# A nanobody interface with an IS110 family transposase

The starting design is a 116-residue nanobody (VHH) modelled against an IS110 family transposase from Mycobacteriales, whose sequence here may represent a single domain. All structures and changes in binding come from a computational model that evaluates predicted interfaces, and none is measured.

Target sequence: MALRQRVWIGIDVGKASHHVCVVDDRGKPCWAGKIGNDQRSIESVIDRARETAIELRWAIDLTSPLAALLITTLLAASEQVDVPRIFRSRFG

Starting design: QVQLVESGGGLVQPGGRLRLSCAASGFTDNKWRAQWYRQSPGTERELVAAITSSGRRTDYGDSVKGRFTISRDNAKTTVYLEMNSLKPEDTATYYCSAYWRGNSYWGRGTQVTVSS

Predicted structure:
Amino acid sequence: MALRQRVWIGIDVGKASHHVCVVDDRGKPCWAGKIGNDQRSIESVIDRARETAIELRWAIDLTSPLAALLITTLLAASEQVDVPRIFRSRFG
Amino acid sequence: QVQLVESGGGLVQPGGRLRLSCAASGFTDNKWRAQWYRQSPGTERELVAAITSSGRRTDYGDSVKGRFTISRDNAKTTVYLEMNSLKPEDTATYYCSAYWRGNSYWGRGTQVTVSS
Repeated sequence: MALRQRVWIGIDVGKASHHVCVVDDRGKPCWAGKIGNDQRSIESVIDRARETAIELRWAIDLTSPLAALLITTLLAASEQVDVPRIFRSRFG
Repeated sequence: QVQLVESGGGLVQPGGRLRLSCAASGFTDNKWRAQWYRQSPGTERELVAAITSSGRRTDYGDSVKGRFTISRDNAKTTVYLEMNSLKPEDTATYYCSAYWRGNSYWGRGTQVTVSS
């Protein structure tokens, strides 16, 4: 699997779990999956994303109260969360 | 403040080798990803090599694959480019770049000249 320059990671937040979709700059799927809404599962998906591309752009609905652990874990891992406008342009 | 400083460039004969270093400072963890780019006058900047923060994944431009090796030493906060079998077409300014916490950072570059 080639290391990509940039991927967008869209996360559809849920109570017990989240759905993760990773796409390249052209919108082509790289991978997708369901992860638990717990710190270990979120850290594991961050590690996998870091092996997929140099630049990671995380697109998460920041207004969702269900995203609190997800956002906190991303920030603690030195990641940044992009605004929903970017999310819409990448995921369609 | 993040700074990237390239060194190790110079004049070398065809078939020679050079090792470039990119000394990084200002990162508060090792989760930055790194790249080498190069640019000759009148051309677009070209990706040379890339490496993940873990060092486990790398990628190379087609023109340098098999001749150049990117590596990193996180204890020294430094990224390297080992350049072998250098050709005149490798002549360029080489730039270190990093991606960290949603931002791109660039060094000022180091000149590599391959000439007889």

Numbering is sequential along each chain and follows no antibody scheme. Target residues are labelled as such, and all others belong to the nanobody.

In CDR1, Asp29 hydrogen-bonds to target Ser78, while Lys31 and Arg33 lie near the like-charged target Arg50. Arg33 also forms a salt bridge with target Glu79. CDR2 meets target Leu3 through Thr52 and Asp59, and target Glu51 through Ser54, Arg56 and Arg57. In CDR3, Tyr99 lies against target Ile54 and Glu55, and Arg101 against target Ser78.

Each mutant is built on and compared with the reference, the best design so far, which is initially the starting design.

## The central patch and the target strand

If S104F is made in CDR3, predicted binding goes down. Ser104 has no stable contact with the target, and with phenylalanine there the model cannot place the nanobody reliably, so contacts offer no explanation. The starting design remains the reference.

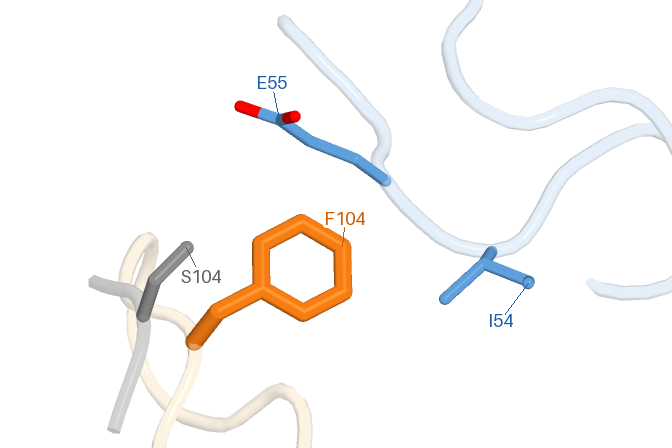
S104F beside target Ile54 and Glu55, with the old side chain gray, the new one orange and target residues blue, as in all close-ups. Throughout, dashed lines are the polar contacts of just the one model drawn; the discussion ignores those that don't recur across predictions.

When Y99F+S104F is introduced, the predicted complex is tighter. Phe99 stays against target Glu55 but gives up the tyrosine's contact with target Ile54 and its hydrogen bond to the backbone of target Leu56. Phe104 now covers target Ile54 and Glu55, and framework Leu47 also reaches that isoleucine, although Gln35 loses its hydrogen bond to target Gln5.

Only the hydroxyl at 99 distinguishes this mutant from the previous one, so removing it helps when Phe104 is present, perhaps by letting both rings settle on the target. Both edits are carried forward.

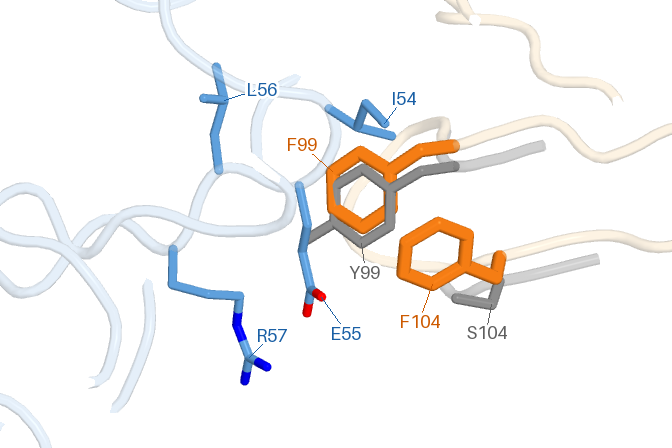
Y99F+S104F with target Ile54, Glu55, Leu56 and Arg57.

The predicted effect of L47Y+T52W is strongly detrimental. In the reference, Leu47 rests on target Ile54, and Thr52 of CDR2 on target Leu3 and Glu51. The mutant has no dependable binding pose. Either larger ring could crowd the interface, and neither edit is kept.

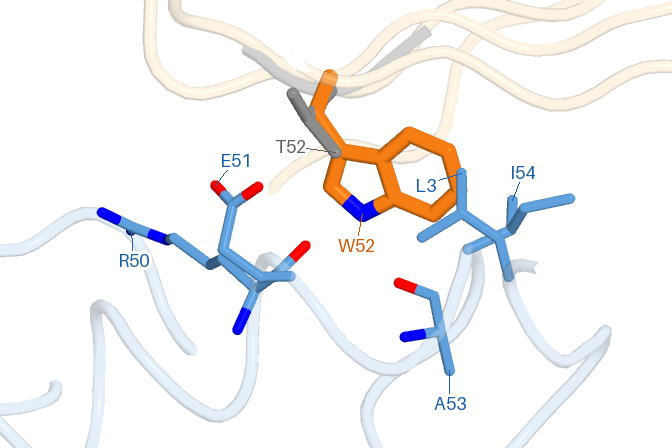
T52W overlaid on the reference pose, with target Leu3, Arg50, Glu51, Ala53 and Ile54.

If F99E is made, predicted binding drops sharply. Phe99 lies along target Glu55, and no credible complex emerges without it. Glutamate removes the flat nonpolar surface and would put a negative charge beside another, both plausible costs. Phe99 stays.

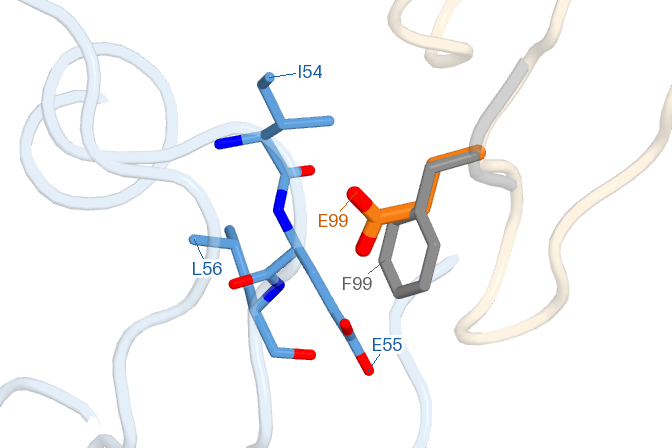
F99E overlaid on the reference pose, with target Ile54, Glu55 and Leu56.

When F99V+G102F is introduced, the modelled complex is much weaker, and its geometry is uncertain. Valine may be too short to replace the ring on target Glu55. Gly102, which only grazes target Gln80, may also supply flexibility that the CDR3 loop needs. The two costs cannot be separated, and the pair is discarded.

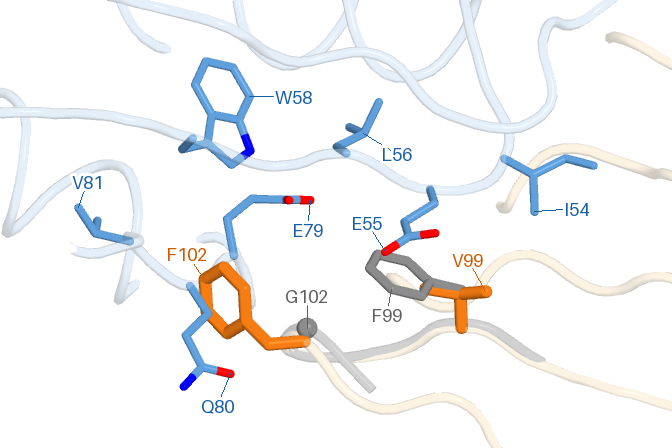
F99V+G102F overlaid on the reference pose, with target Ile54, Glu55, Leu56, Trp58, Glu79, Gln80 and Val81.

The computed effect of D29T+F99I is also strongly detrimental. The edits replace the carboxylate that hydrogen-bonds to target Ser78 and the ring on target Glu55, and the model finds no convincing arrangement. The reference stands.

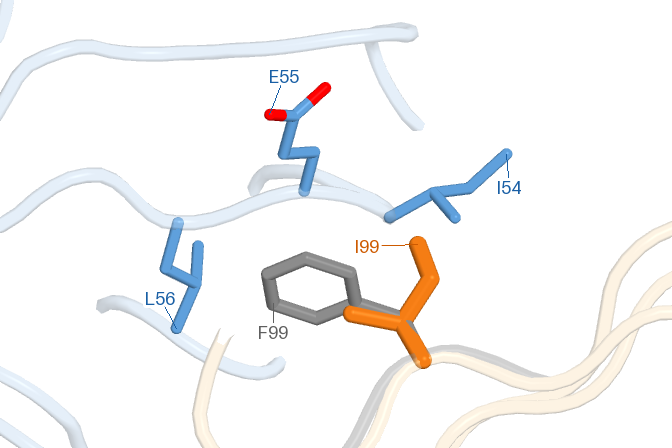
F99I overlaid on the reference pose, with target Ile54, Glu55 and Leu56.

If D29S+F99L is made, predicted binding again falls steeply. The same two contacts are at stake, and the pose is again unreliable, so neither edit is kept. Valine, isoleucine and leucine at 99 each come with a second edit, but their shared outcome suggests that hydrophobicity alone cannot replace an aromatic ring.

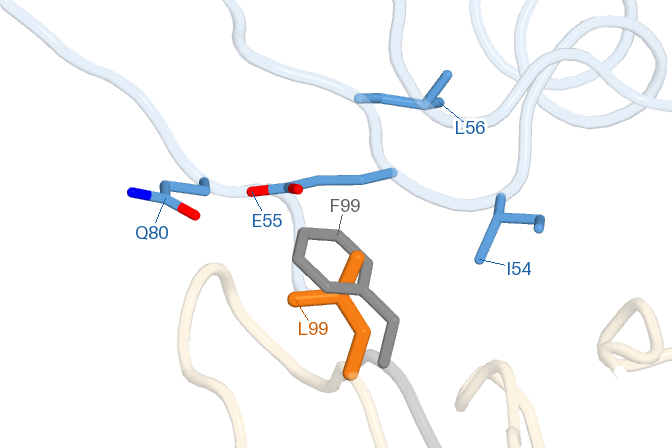
F99L with target Ile54, Glu55, Leu56 and Gln80.

## The target helix and the Ser78 edge

When W100V is introduced in CDR3, the predicted complex is weaker. Both side chains only brush target Ser78, and Arg101 even gains a main-chain hydrogen bond to it, so the contacts do not explain the loss. Trp100, which is retained, may support the shape of the loop.

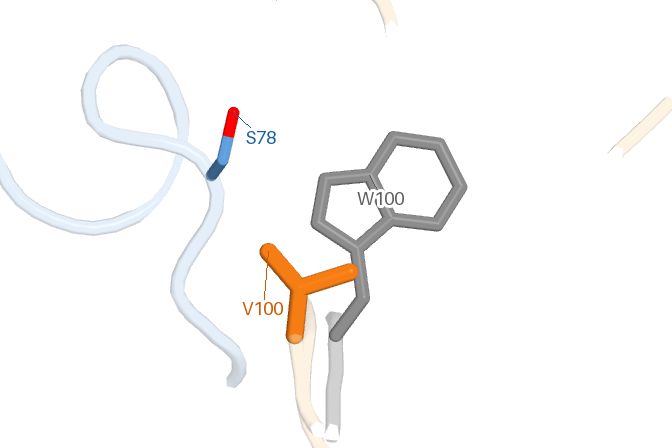
W100V with target Ser78.

The predicted effect of R33H+F104T is favorable. Arg33 gives up its salt bridge to target Glu79 and its contact with target Leu56, while His33 fits against target Arg50 and Ile54. A smaller, mostly neutral ring plausibly relieves repulsion from that arginine. Thr104 keeps only a marginal contact with target Glu55, and Arg57 loses a hydrogen bond to the backbone of target Met1. The contacts point toward His33, although this pair alone cannot assign the gain. The mutant becomes the reference.

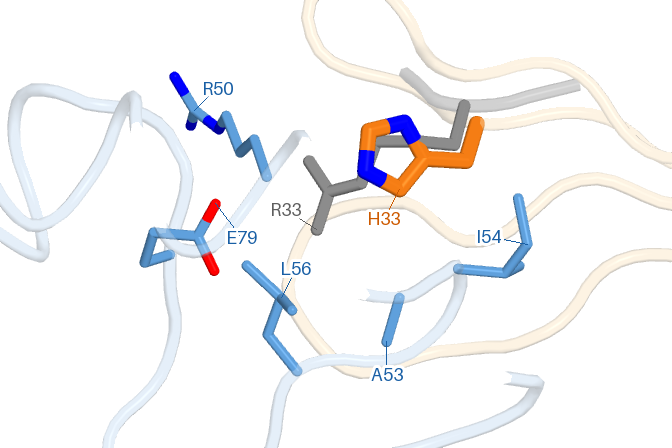
R33H with target Arg50, Ala53, Ile54, Leu56 and Glu79.

If W100Y+R101K is made, predicted binding stays about level. Tyr100 sits more closely against target Ser78 than tryptophan does, and Lys101 preserves the arginine's packing there. Keeping a ring and a long basic side chain appears sufficient, but the reference is unchanged.

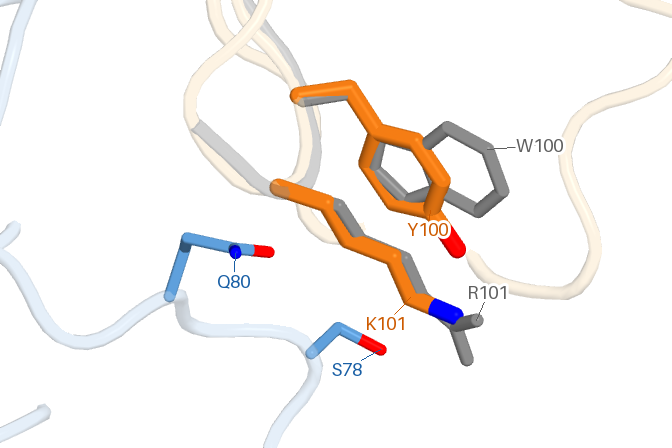
W100Y+R101K with target Ser78 and Gln80.

When T104F is introduced, the modelled complex is tighter. The ring restores packing on target Ile54 and Glu55 that threonine seems too small to provide. This mutant becomes the reference. It differs from the earlier Y99F+S104F design only by R33H, which shows that histidine improves the prediction in its own right.

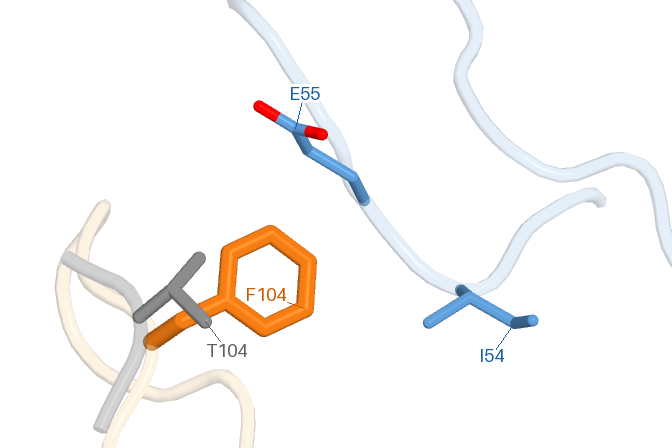
T104F with target Ile54 and Glu55.

The computed effect of D29N is essentially neutral. Asparagine maintains the hydrogen bond to target Ser78, suggesting that this contact does not need a negative charge. Asp29 is retained.

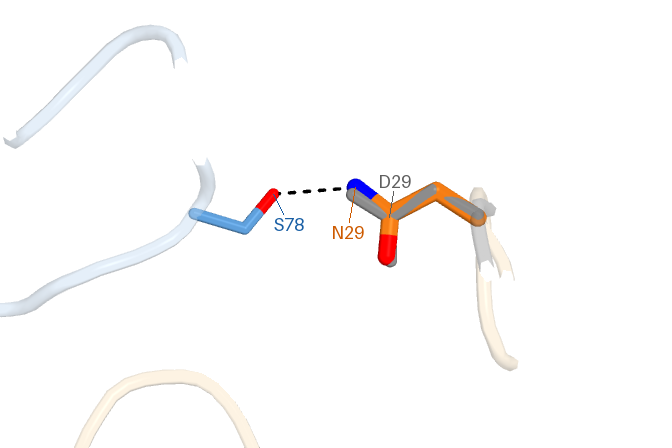
D29N with target Ser78.

If S53M+R101Q is made, predicted binding hardly moves. In CDR2, Met53 lies against target Arg50, which serine scarcely reaches. Gln101 still rests on target Ser78 and hydrogen-bonds to it, in place of the main-chain bond made by Arg101. The added packing brings no net gain, and neither edit is adopted.

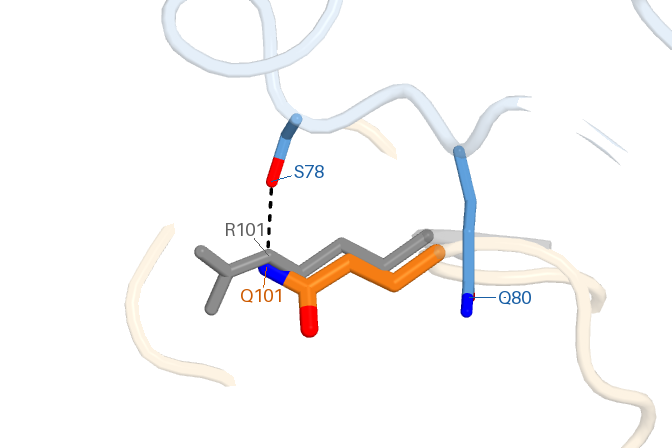
R101Q with target Ser78 and Gln80.

## CDR2 and the surrounding contacts

When S54G+F104Y is introduced, the predicted complex is far weaker and has no well-defined pose. Glycine removes the hydroxyl of Ser54, which hydrogen-bonds to target Glu51, while tyrosine adds a polar group to the ring covering target Ile54 and Glu55. Either could be responsible, and the pair is discarded.

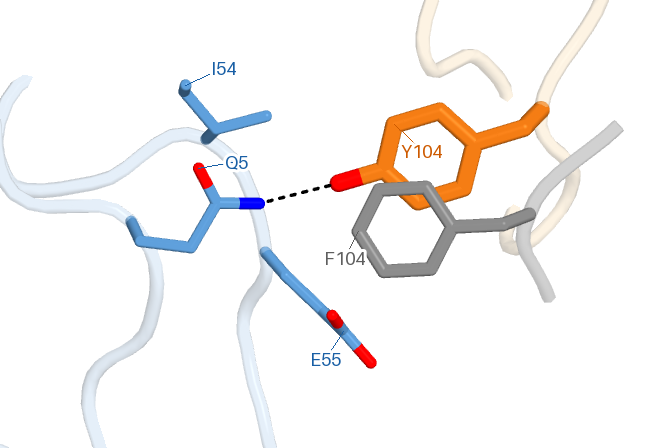
F104Y with target Gln5, Ile54 and Glu55.

The predicted effect of D29N+R57N is about neutral. Asn29 again bonds to target Ser78. Asn57 loses the arginine's packing on target Leu3 and Glu51 but still hydrogen-bonds to the glutamate, as Thr52 now does too. Lys31 trades its close approach to target Arg50 for a backbone hydrogen bond with it. These exchanges appear to balance, and the reference stands.

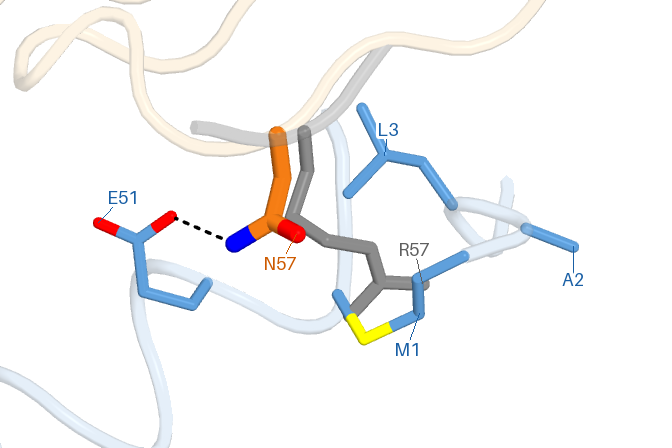
R57N with target Met1, Ala2, Leu3 and Glu51.

If K31R+F104I is made, predicted binding stays much the same. Arg31 remains near the positive charge of target Arg50, but gains a backbone hydrogen bond with it and reaches target Ala77 and Ser78. Ile104 touches only target Glu55, and Leu47 also leaves target Ile54. New hydrogen bonds from Gln35, Thr52 and Ser53 to target Gln5, Glu51 and Arg50, respectively, may offset the lost packing. Neither edit is carried forward.

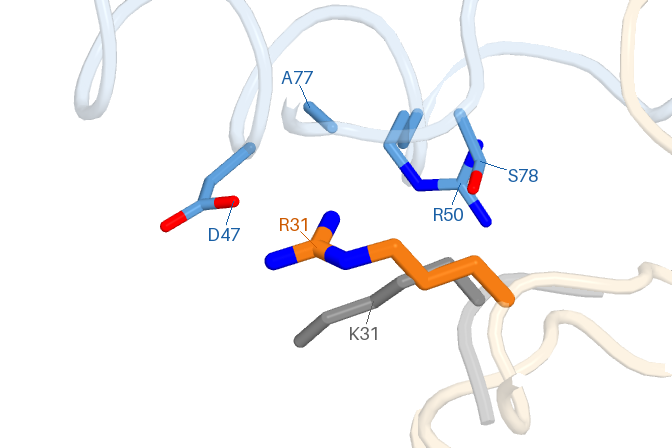
K31R with target Asp47, Arg50, Ala77 and Ser78.

When D29I+L47I is introduced, the modelled complex is much weaker. Ile29 touches target Ser78, but its side chain cannot hydrogen-bond. Ile47 leaves target Ile54 and only skims target Gln5. Phe104 loses target Ile54 as well, although Phe99 picks it up and Gln35 bonds to target Gln5. The lost polar contact and the rearranged center are both possible causes, and the reference is kept.

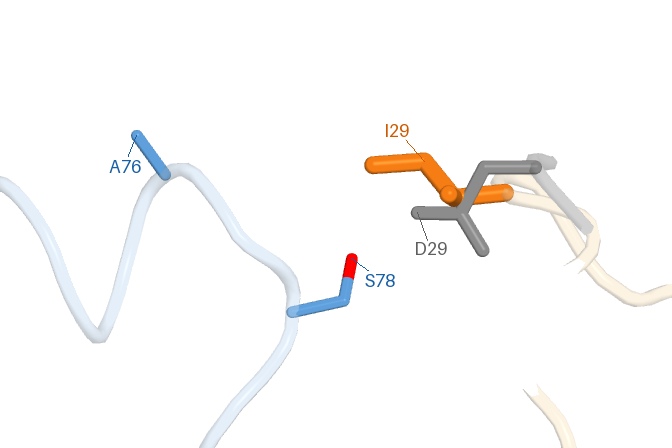
D29I with target Ala76 and Ser78.

The computed effect of T52V+R101T is close to neutral. Valine, similar to threonine in shape, keeps the contact with target Leu3 and adds one with target Glu51. Thr101 stays against target Ser78 without the main-chain hydrogen bond. Both changes seem tolerated, but neither is adopted.

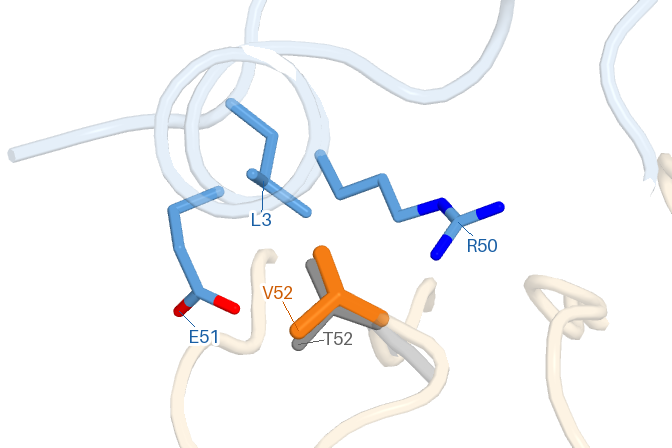
T52V with target Leu3, Arg50 and Glu51.

If L47I+T52F is made, predicted binding drops sharply. The edits alter the contacts with target Ile54 and Leu3, and no trustworthy pose results. A ring may be too large at 52, but Ile47 also occurs in another poorly performing mutant, so the cause is unresolved. The reference stands.

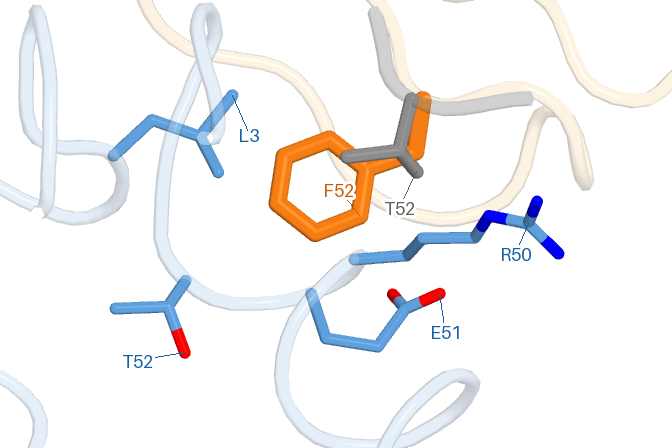
T52F overlaid on the reference pose, with target Leu3, Arg50, Glu51 and Thr52.

## The interface as a whole

The best design overall is R33H+Y99F+S104F. It is predicted to bind far better than the starting design, and its interface is modelled with confidence.

Final design: QVQLVESGGGLVQPGGRLRLSCAASGFTDNKWHAQWYRQSPGTERELVAAITSSGRRTDYGDSVKGRFTISRDNAKTTVYLEMNSLKPEDTATYYCSAFWRGNFYWGRGTQVTVSS

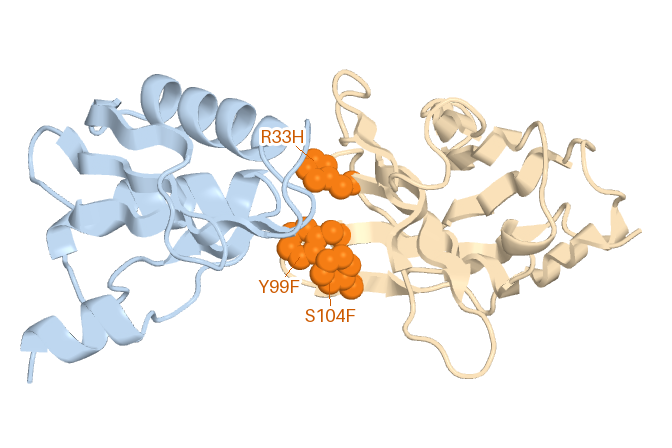
The whole final complex, with the target pale blue, the nanobody pale orange and side chains that differ from the start as orange spheres.

The predictions favor a largely nonpolar cover over target Ile54 and the adjoining strand. His33, Gln35, Leu47, Ala50 and Phe104 surround that isoleucine, while Phe99 lies on target Glu55 and Leu56. Phenylalanine is the preferred residue at 99, and with it in place, phenylalanine outperforms threonine at 104. At 33, the model prefers compact histidine to arginine, and the histidine hydrogen-bonds to the backbone of target Arg50 and Ala53.

Around this center, the predictions favor a hydrogen-bonding aspartate or asparagine at 29 for target Ser78, a small threonine or valine at 52 for target Leu3, and an aromatic residue at 100. Ser54 and Arg56 supply polar partners for target Glu51. Positions 31, 53, 57 and 101 appear more permissive.

The clearest edits to avoid are glutamate at 99, valine at 100, and Phe104 alongside Tyr99. Aliphatic residues at 99, rings at 52 or 102, replacements for Leu47, isoleucine at 29 and the S54G+F104Y pair are also disfavored in the predictions, although that evidence comes only from paired edits.